User: How does this starting minibinder sit on its target, the TetR-like C-terminal domain-containing protein from Traorella massiliensis?

Target: MFYDFINKKCLNTDSPEEAFVYLLDSSVKNHELILKLMNSQKREQIEKLFVHATKTYLQALIENKVHDLSLNYSDVEVALNFYAFGISGLLLMYCQQKDLDTKILAKQICRFLPSQNQL

Starting binder: SSSSSSALKPEIQADITFLEGLSSKLAKEAAKNKGSPKSEAKEILAELIKTIVEVIKEELKRLKRGDSSNEEIAKEVSERMDFLGAMISIVLR

Predicted complex (target, then binder):
């Protein structure tokens, strides 16, 4: 039974945005577990994993734009890390709350992601 | 014995067995490709899976003891599986 679930979820390769929303929604449903992990010896592991997930999402979002913008790869890597740590920190902080409005939070986070609007 | 809850217990045990195998597979793959970002993500994900399996094992114990209803335990386990599915789908993309 779960083999089909994992394969369908892993094969559910919809847009990176949908995968990220799914992660956010499932994290909120597990807010007590996440709170427990963040207050345990597993804190660093959960933080690193959320950073990796967020960075993977961000890399997928900008994959085609890096070539078009002629950006320095070192500068892009620093920016990706900056946003990945910031966003994953916000996710972990807010997902510990049981009354979170995930749509509002997603919109608020997206306002800080305009790579086209860096000035 | 045969009750409506008897299907839930072996189903949860099957999930535990599958997740333990997946954690071991990811740890082995991480060891083969040391130094890459994906290798690190697989190693950490393998550890998260092990941690959540322990949570699911405790949920199964509560079901066996009768401390919680079938509906409550099924919901909790489903939430754990959804979280793992979401994490797997984005981290291993």
């Amino acid at each position: 039974m779960f083999y089909d679930f994992i394969n369908k979820k892993c094969l559910n390769t919809d847009s990176p945005e949908e995968a990220f929303v799914y992660l956010l929604d499932s994290s909120v449903k597990n807010h007590e577990l996440i709170l427990k992990l963040m207050n345990s010896q597993k804190r660093e592991q959960i933080e690193k994993l959320f950073v990796h997930a967020t960075k993977t999402y961000l890399q997928a979002l900008i994959e085609n734009k890096v070539h078009d913008l002629s950006l320095n790869y070192s500068d892009v890597e620093v920016a990706l890390n900056f946003y990945a740590f910031g966003i994953s920190g916000l996710l972990l902080m807010y997902c510990q709350q049981k009354d979170l409005d995930t749509k509002i939070l997603a919109k608020q986070i997206c306002r800080f992601l305009p790579s086209q609007n860096q000035l | 014995s045969s009750s409506s809850s008897s299907a839930l217990k072996p189903e949860i045990q099957a999930d535990i067995t599958f997740l333990e195998g997946l954690s071991s597979k990811l740890a082995k793959e991480a060891a083969k490709n040391k130094g890459s970002p994906k290798s690190e993500a697989k190693e950490i994900l393998a550890e998260l899976i092990k941690t959540i399996v322990e949570v699911i094992k405790e949920e199964l114990k509560r079901l066996k003891r009768g401390d919680s209803s079938n509906e409550e335990i099924a919901k909790e386990v489903s939430e754990r599986m959804d979280f793992l599915g979401a994490m797997i789908s984005i981290v291993l993309r």

Model: All structures and binding effects here come from evaluating modelled interfaces, not from measurement. The binder uses three helices. The first rests against the target's N-terminal end, and the second runs along target K42 to H52. The third lays F83, M87 and I90 on a largely hydrophobic surface that includes target F20, L23, F50 and Y57.

User: Could I90M give the binder a tighter hold on the target?

Model: Yes, a tighter hold is predicted. In helix 3, I90 lies against target F20, A53 and Y57, and M90 keeps these while reaching L23. The flexible, unbranched methionine probably fits this hydrophobic patch better. Binder D82 also gains a salt bridge to target K9. This mutant becomes the parent sequence.

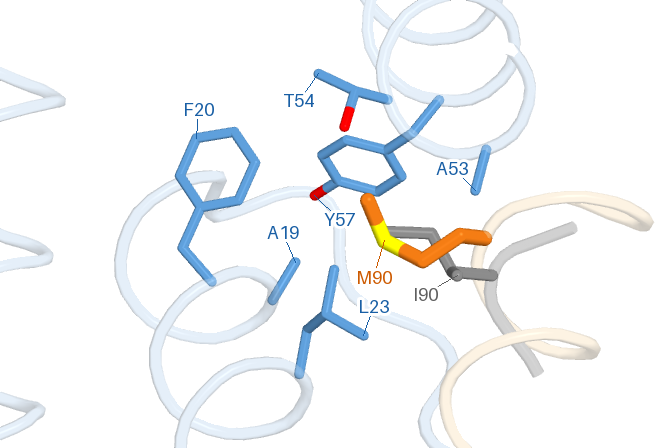
I90M, with the old side chain gray, the new one orange, and target residues including F20, L23, A53 and Y57 blue. Only one of the repeated predictions is pictured each time, with dashes for its possible hydrogen bonds; the text counts only contacts that most of the models share.

User: Could P37T with F83W cost the binder some of its grip?

Model: No, the predicted grip tightens. Like F83, W83 contacts target S27, N30, I34 and F50, but it trades I46 for S26 and hydrogen-bonds to S27. An aromatic ring with an NH plausibly suits this partly polar site. T37, in helix 2, only grazes target Q59, though its contribution can't be separated out. Both replacements join the parent sequence.

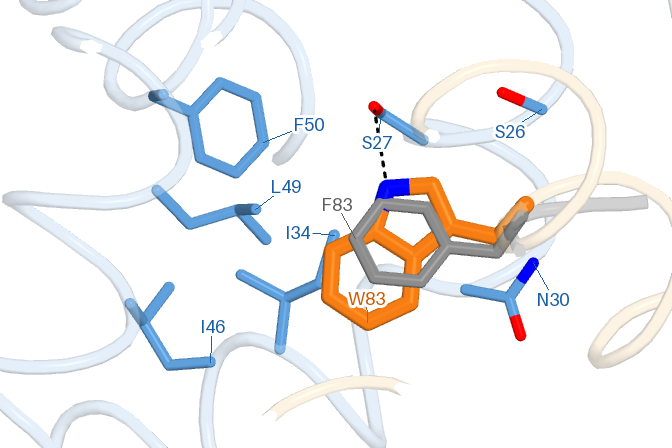
F83W among target S26, S27, N30, I34 and F50.

User: Would E40K with D82E hurt how this binder sticks?

Model: Yes, it's predicted to hurt badly. In the parent sequence, E40 rests on target H52, and D82 forms salt bridges with target K9 and K29. The mutant has no reliable pose, so its contacts are unknown. Either the charge reversal or the longer acid could be responsible.

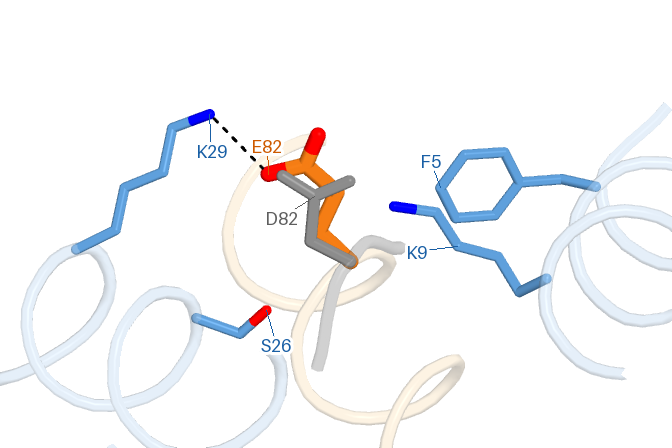
D82E with target F5, K9, S26 and K29.

User: Will D15V with D82E let the binder engage the target more strongly?

Model: No, far less strongly in the model. D15, in helix 1, lies against target F5 and pairs with K8, whereas V15 makes no lasting contact. E82 keeps the bridge to target K29 but loses K9. Losing these charge pairs is a likely cause, though neither replacement is isolated here.

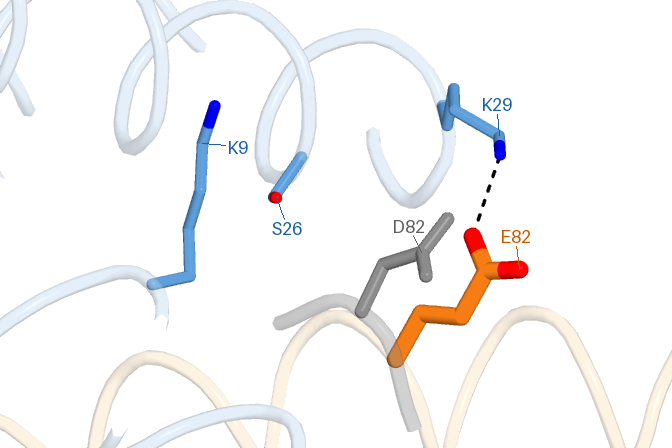
D82E beside target K9, S26 and K29.

User: Any binding benefit from K38R with E79N?

Model: No benefit and no harm are predicted. Binder position 38 has no stable contact either way. In helix 3, N79 preserves E79's packing on target K29 and its backbone hydrogen bond to N30, so the charge seems dispensable. It adds a hydrogen bond to the K29 backbone, while binder S78 loses one to target K9.

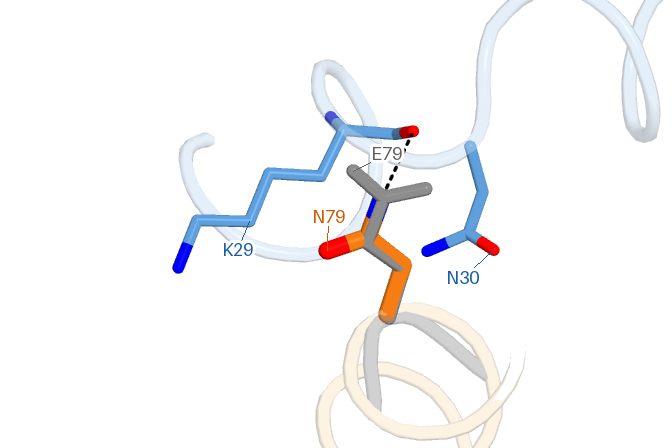
E79N next to target K29 and N30.

User: Could E11D with E47A give the binder a tighter hold?

Model: No, the predicted hold stays similar. Neither acid at binder position 11 engages the target, and position 47 in helix 2 only brushes target Q45, before and after. There seems to be little to lose at either place.

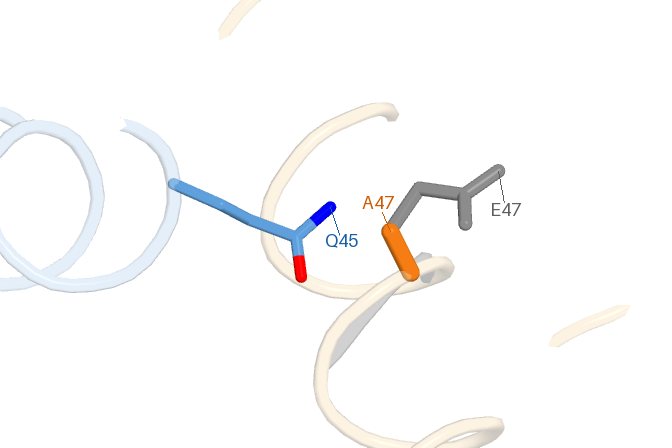
E47A near target Q45.

User: Could V91I cost the binder some of its grip?

Model: Yes, the modelled grip loosens. Both side chains sit against target A53 at the end of helix 3, so the extra carbon finds no new partner. It may nudge the binder instead: S78 and M81 lose target K9 and E40 loses target H52, although other contacts form.

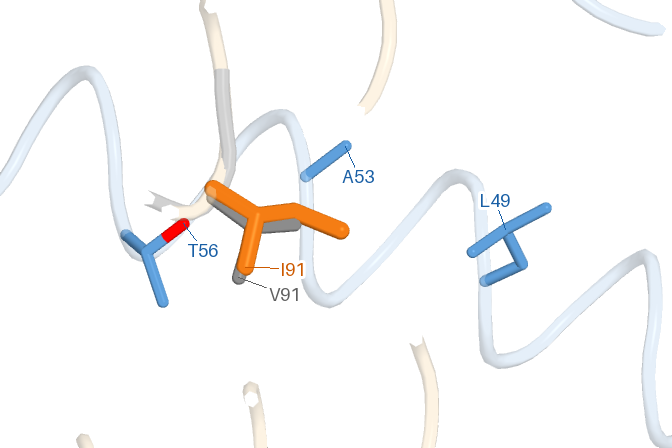
V91I with target L49, A53 and T56.

User: Would W83H with G85W hurt how this binder sticks?

Model: Yes, it's predicted to hurt a great deal. The smaller H83 loses target F50 and the hydrogen bond to S27. G85 lies lightly against target F5, K9, C10 and Y22, while W85 meets Y3 and N7 instead, suggesting that it can't fit where glycine sits. Either replacement could do the damage.

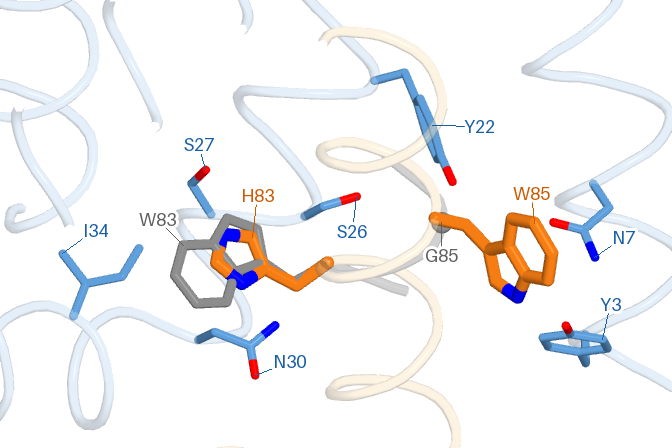
W83H and G85W with target Y3, N7, S26, S27, N30 and I34.

User: Will A41G with I52A let the binder engage more strongly?

Model: No, the prediction is much weaker engagement. A41's packing on target H52 dwindles to slight contact with H52 and L49. Binder I52 only skims target L33 and L37, and A52 skims L33 alone. Glycine may destabilize helix 2, and losing isoleucine may loosen the binder's own core, but the contacts can't settle this.

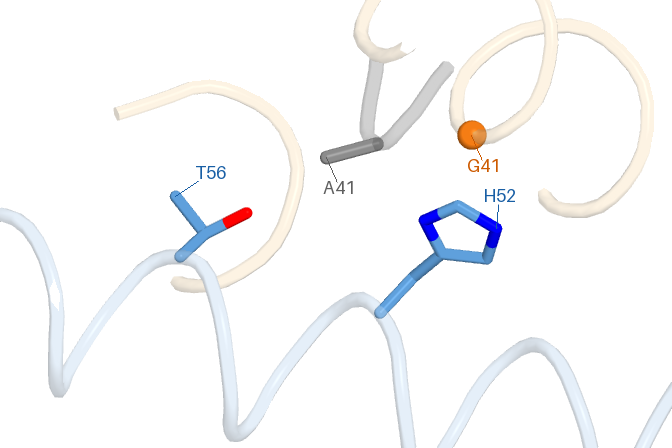
A41G near target H52 and T56.

User: Any binding benefit from T51M?

Model: None. It's a predicted liability. Threonine and methionine both lie against target K42 from helix 2, so the longer side chain gains no partner. The contacts don't explain the decline.

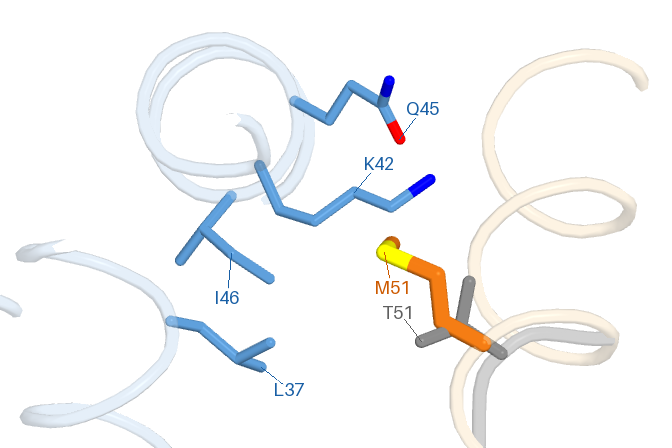
T51M with target L37, K42, Q45 and I46.

User: Could W83F with M90I give the binder a tighter hold?

Model: No, a much looser hold is expected. F83 regains target I46 but loses N30 and the hydrogen bond to S27, while I90 trades target F20 for A19. This mutant is the starting binder plus T37, so P37T alone doesn't appear to deliver the earlier gains. That supports keeping W83 and M90.

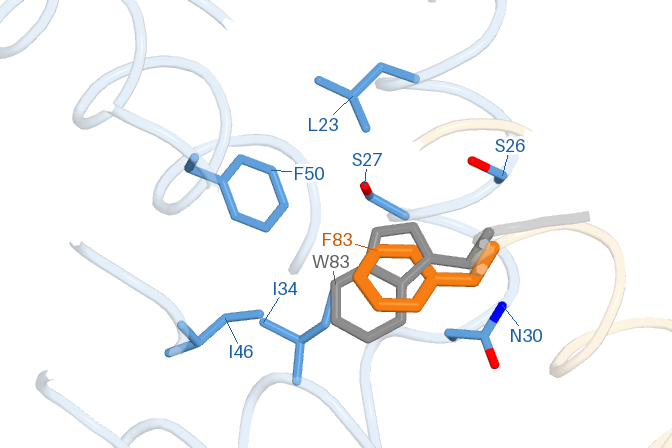
W83F among target S26, S27, N30, I34, I46 and F50.

User: Could K38R alone cost the binder some of its grip?

Model: No, the predicted grip stays as before. Neither side chain makes a lasting target contact from this spot in helix 2, and the positive charge is preserved.

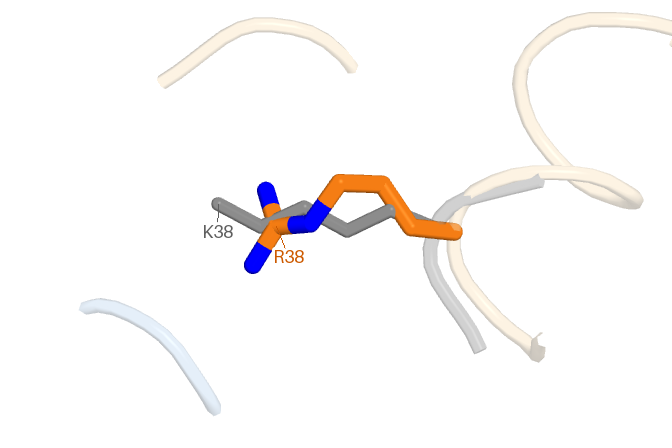
K38R, with no target residue close enough to draw.

User: Would D15V alone hurt how this binder sticks?

Model: Yes, it's predicted to hurt severely, and no trustworthy pose emerges. Valine can't reproduce D15's salt bridge to target K8, which probably helps anchor helix 1. This replacement could therefore explain the earlier loss with D82E, leaving that one's own effect uncertain.

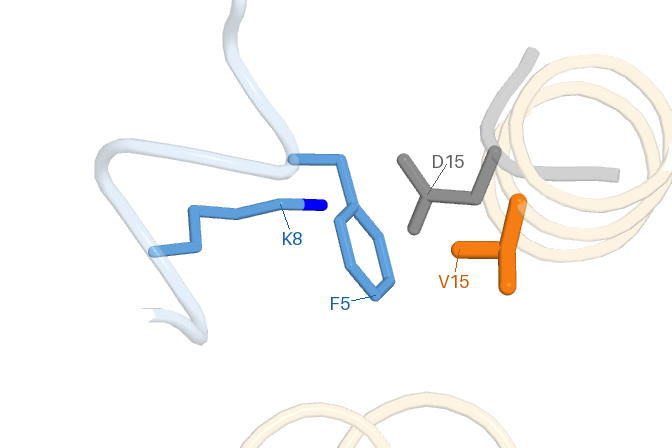
D15V laid onto the parent sequence's pose, beside target F5 and K8.

User: Will E11Q with L48K let the binder engage more strongly?

Model: No, far less strongly, by prediction. Binder position 11 stays out of contact. In helix 2, K48 keeps L48's contact with target L49, adds Q45 and I46, and hydrogen-bonds to Q45. The cost of placing a charge among hydrophobic side chains probably outweighs these additions, though E11Q isn't ruled out.

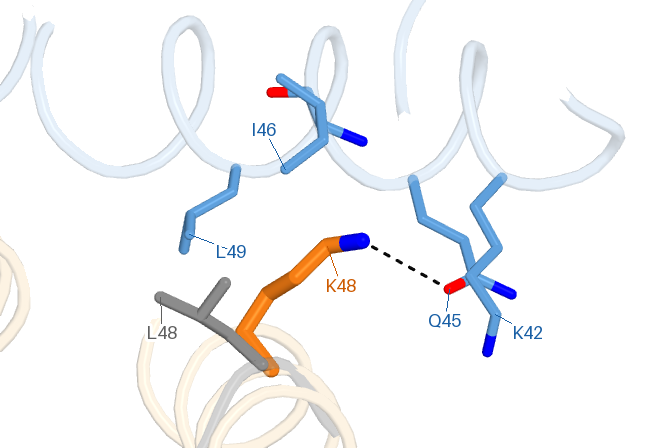
L48K with target K42, Q45, I46 and L49.

User: Any binding benefit from A41F?

Model: None. It's a large predicted liability. A41 sits against target H52, but F41 contacts A53 and T56 instead, and binder E40 loses H52 too. The ring seems too bulky for the original spot, forcing a different fit.

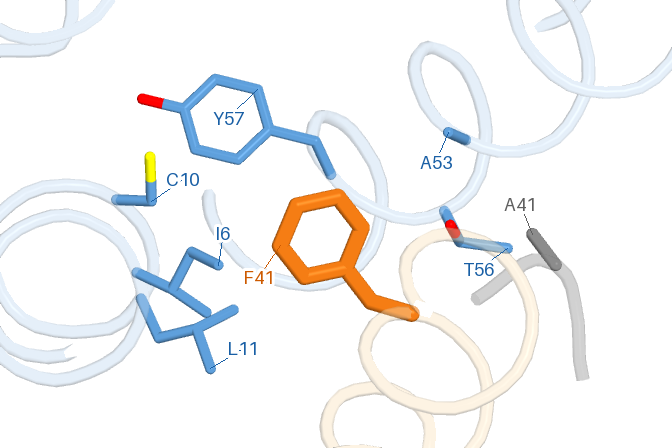
A41F, with the old binder laid onto the new pose, near target A53, T56 and Y57.

User: Could E11M give the binder a tighter hold?

Model: No, the modelled hold stays similar. Like glutamate, methionine forms no stable target contact here in helix 1. Binder F18 picks up target M1, with no evident benefit.

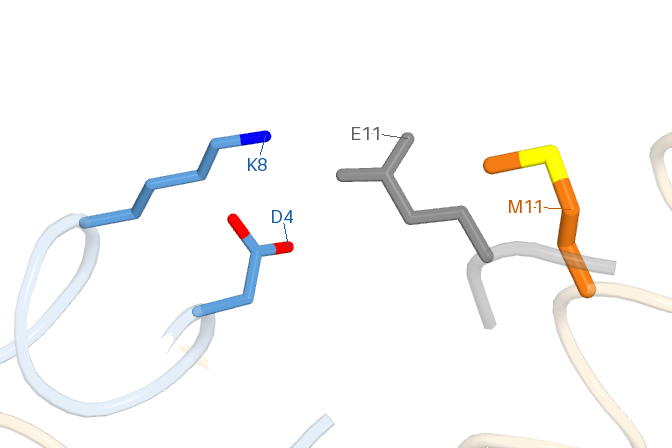
E11M with target D4 and K8.

User: Which design comes out best, and what does this target want?

Model: The best carries P37T, F83W and I90M, and is predicted to bind far better than the start, with a confident interface.

Best design: SSSSSSALKPEIQADITFLEGLSSKLAKEAAKNKGSTKSEAKEILAELIKTIVEVIKEELKRLKRGDSSNEEIAKEVSERMDWLGAMISMVLR

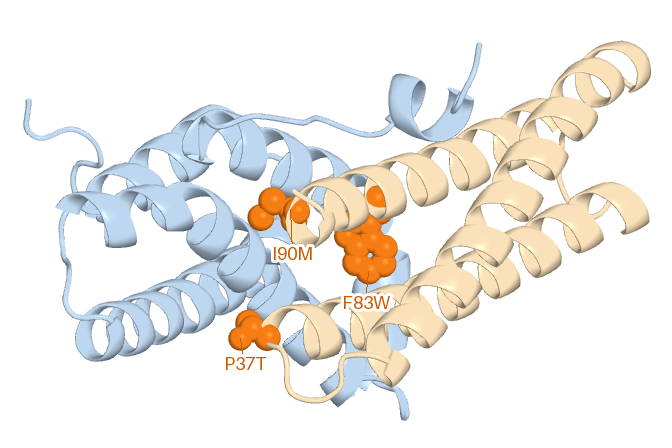
The final complex, with the target pale blue, the binder pale orange and the changed side chains as orange spheres.

The predictions favor a hydrophobic face on helix 3: flexible M90 against target F20, L23, A53 and Y57, M87 against L23, L49 and F50, and W83 reaching F50 while hydrogen-bonding to S27. They favor keeping acids opposite the target's lysines, most clearly D15 at K8 and probably D82 at K9 and K29. Helix 2 does best with small A41 against target H52 and nonpolar L48 against L49. Binder positions 11 and 38 tolerate the changes tried, as do 47 and 79.

The predictions argue against removing the acid at binder position 15 or adding bulk at 41, 51 or 91. Less certainly, since these come only in pairs, they also discourage lysine at 40 or 48, glycine at 41, alanine at 52, glutamate at 82, a smaller ring at 83 and tryptophan at 85.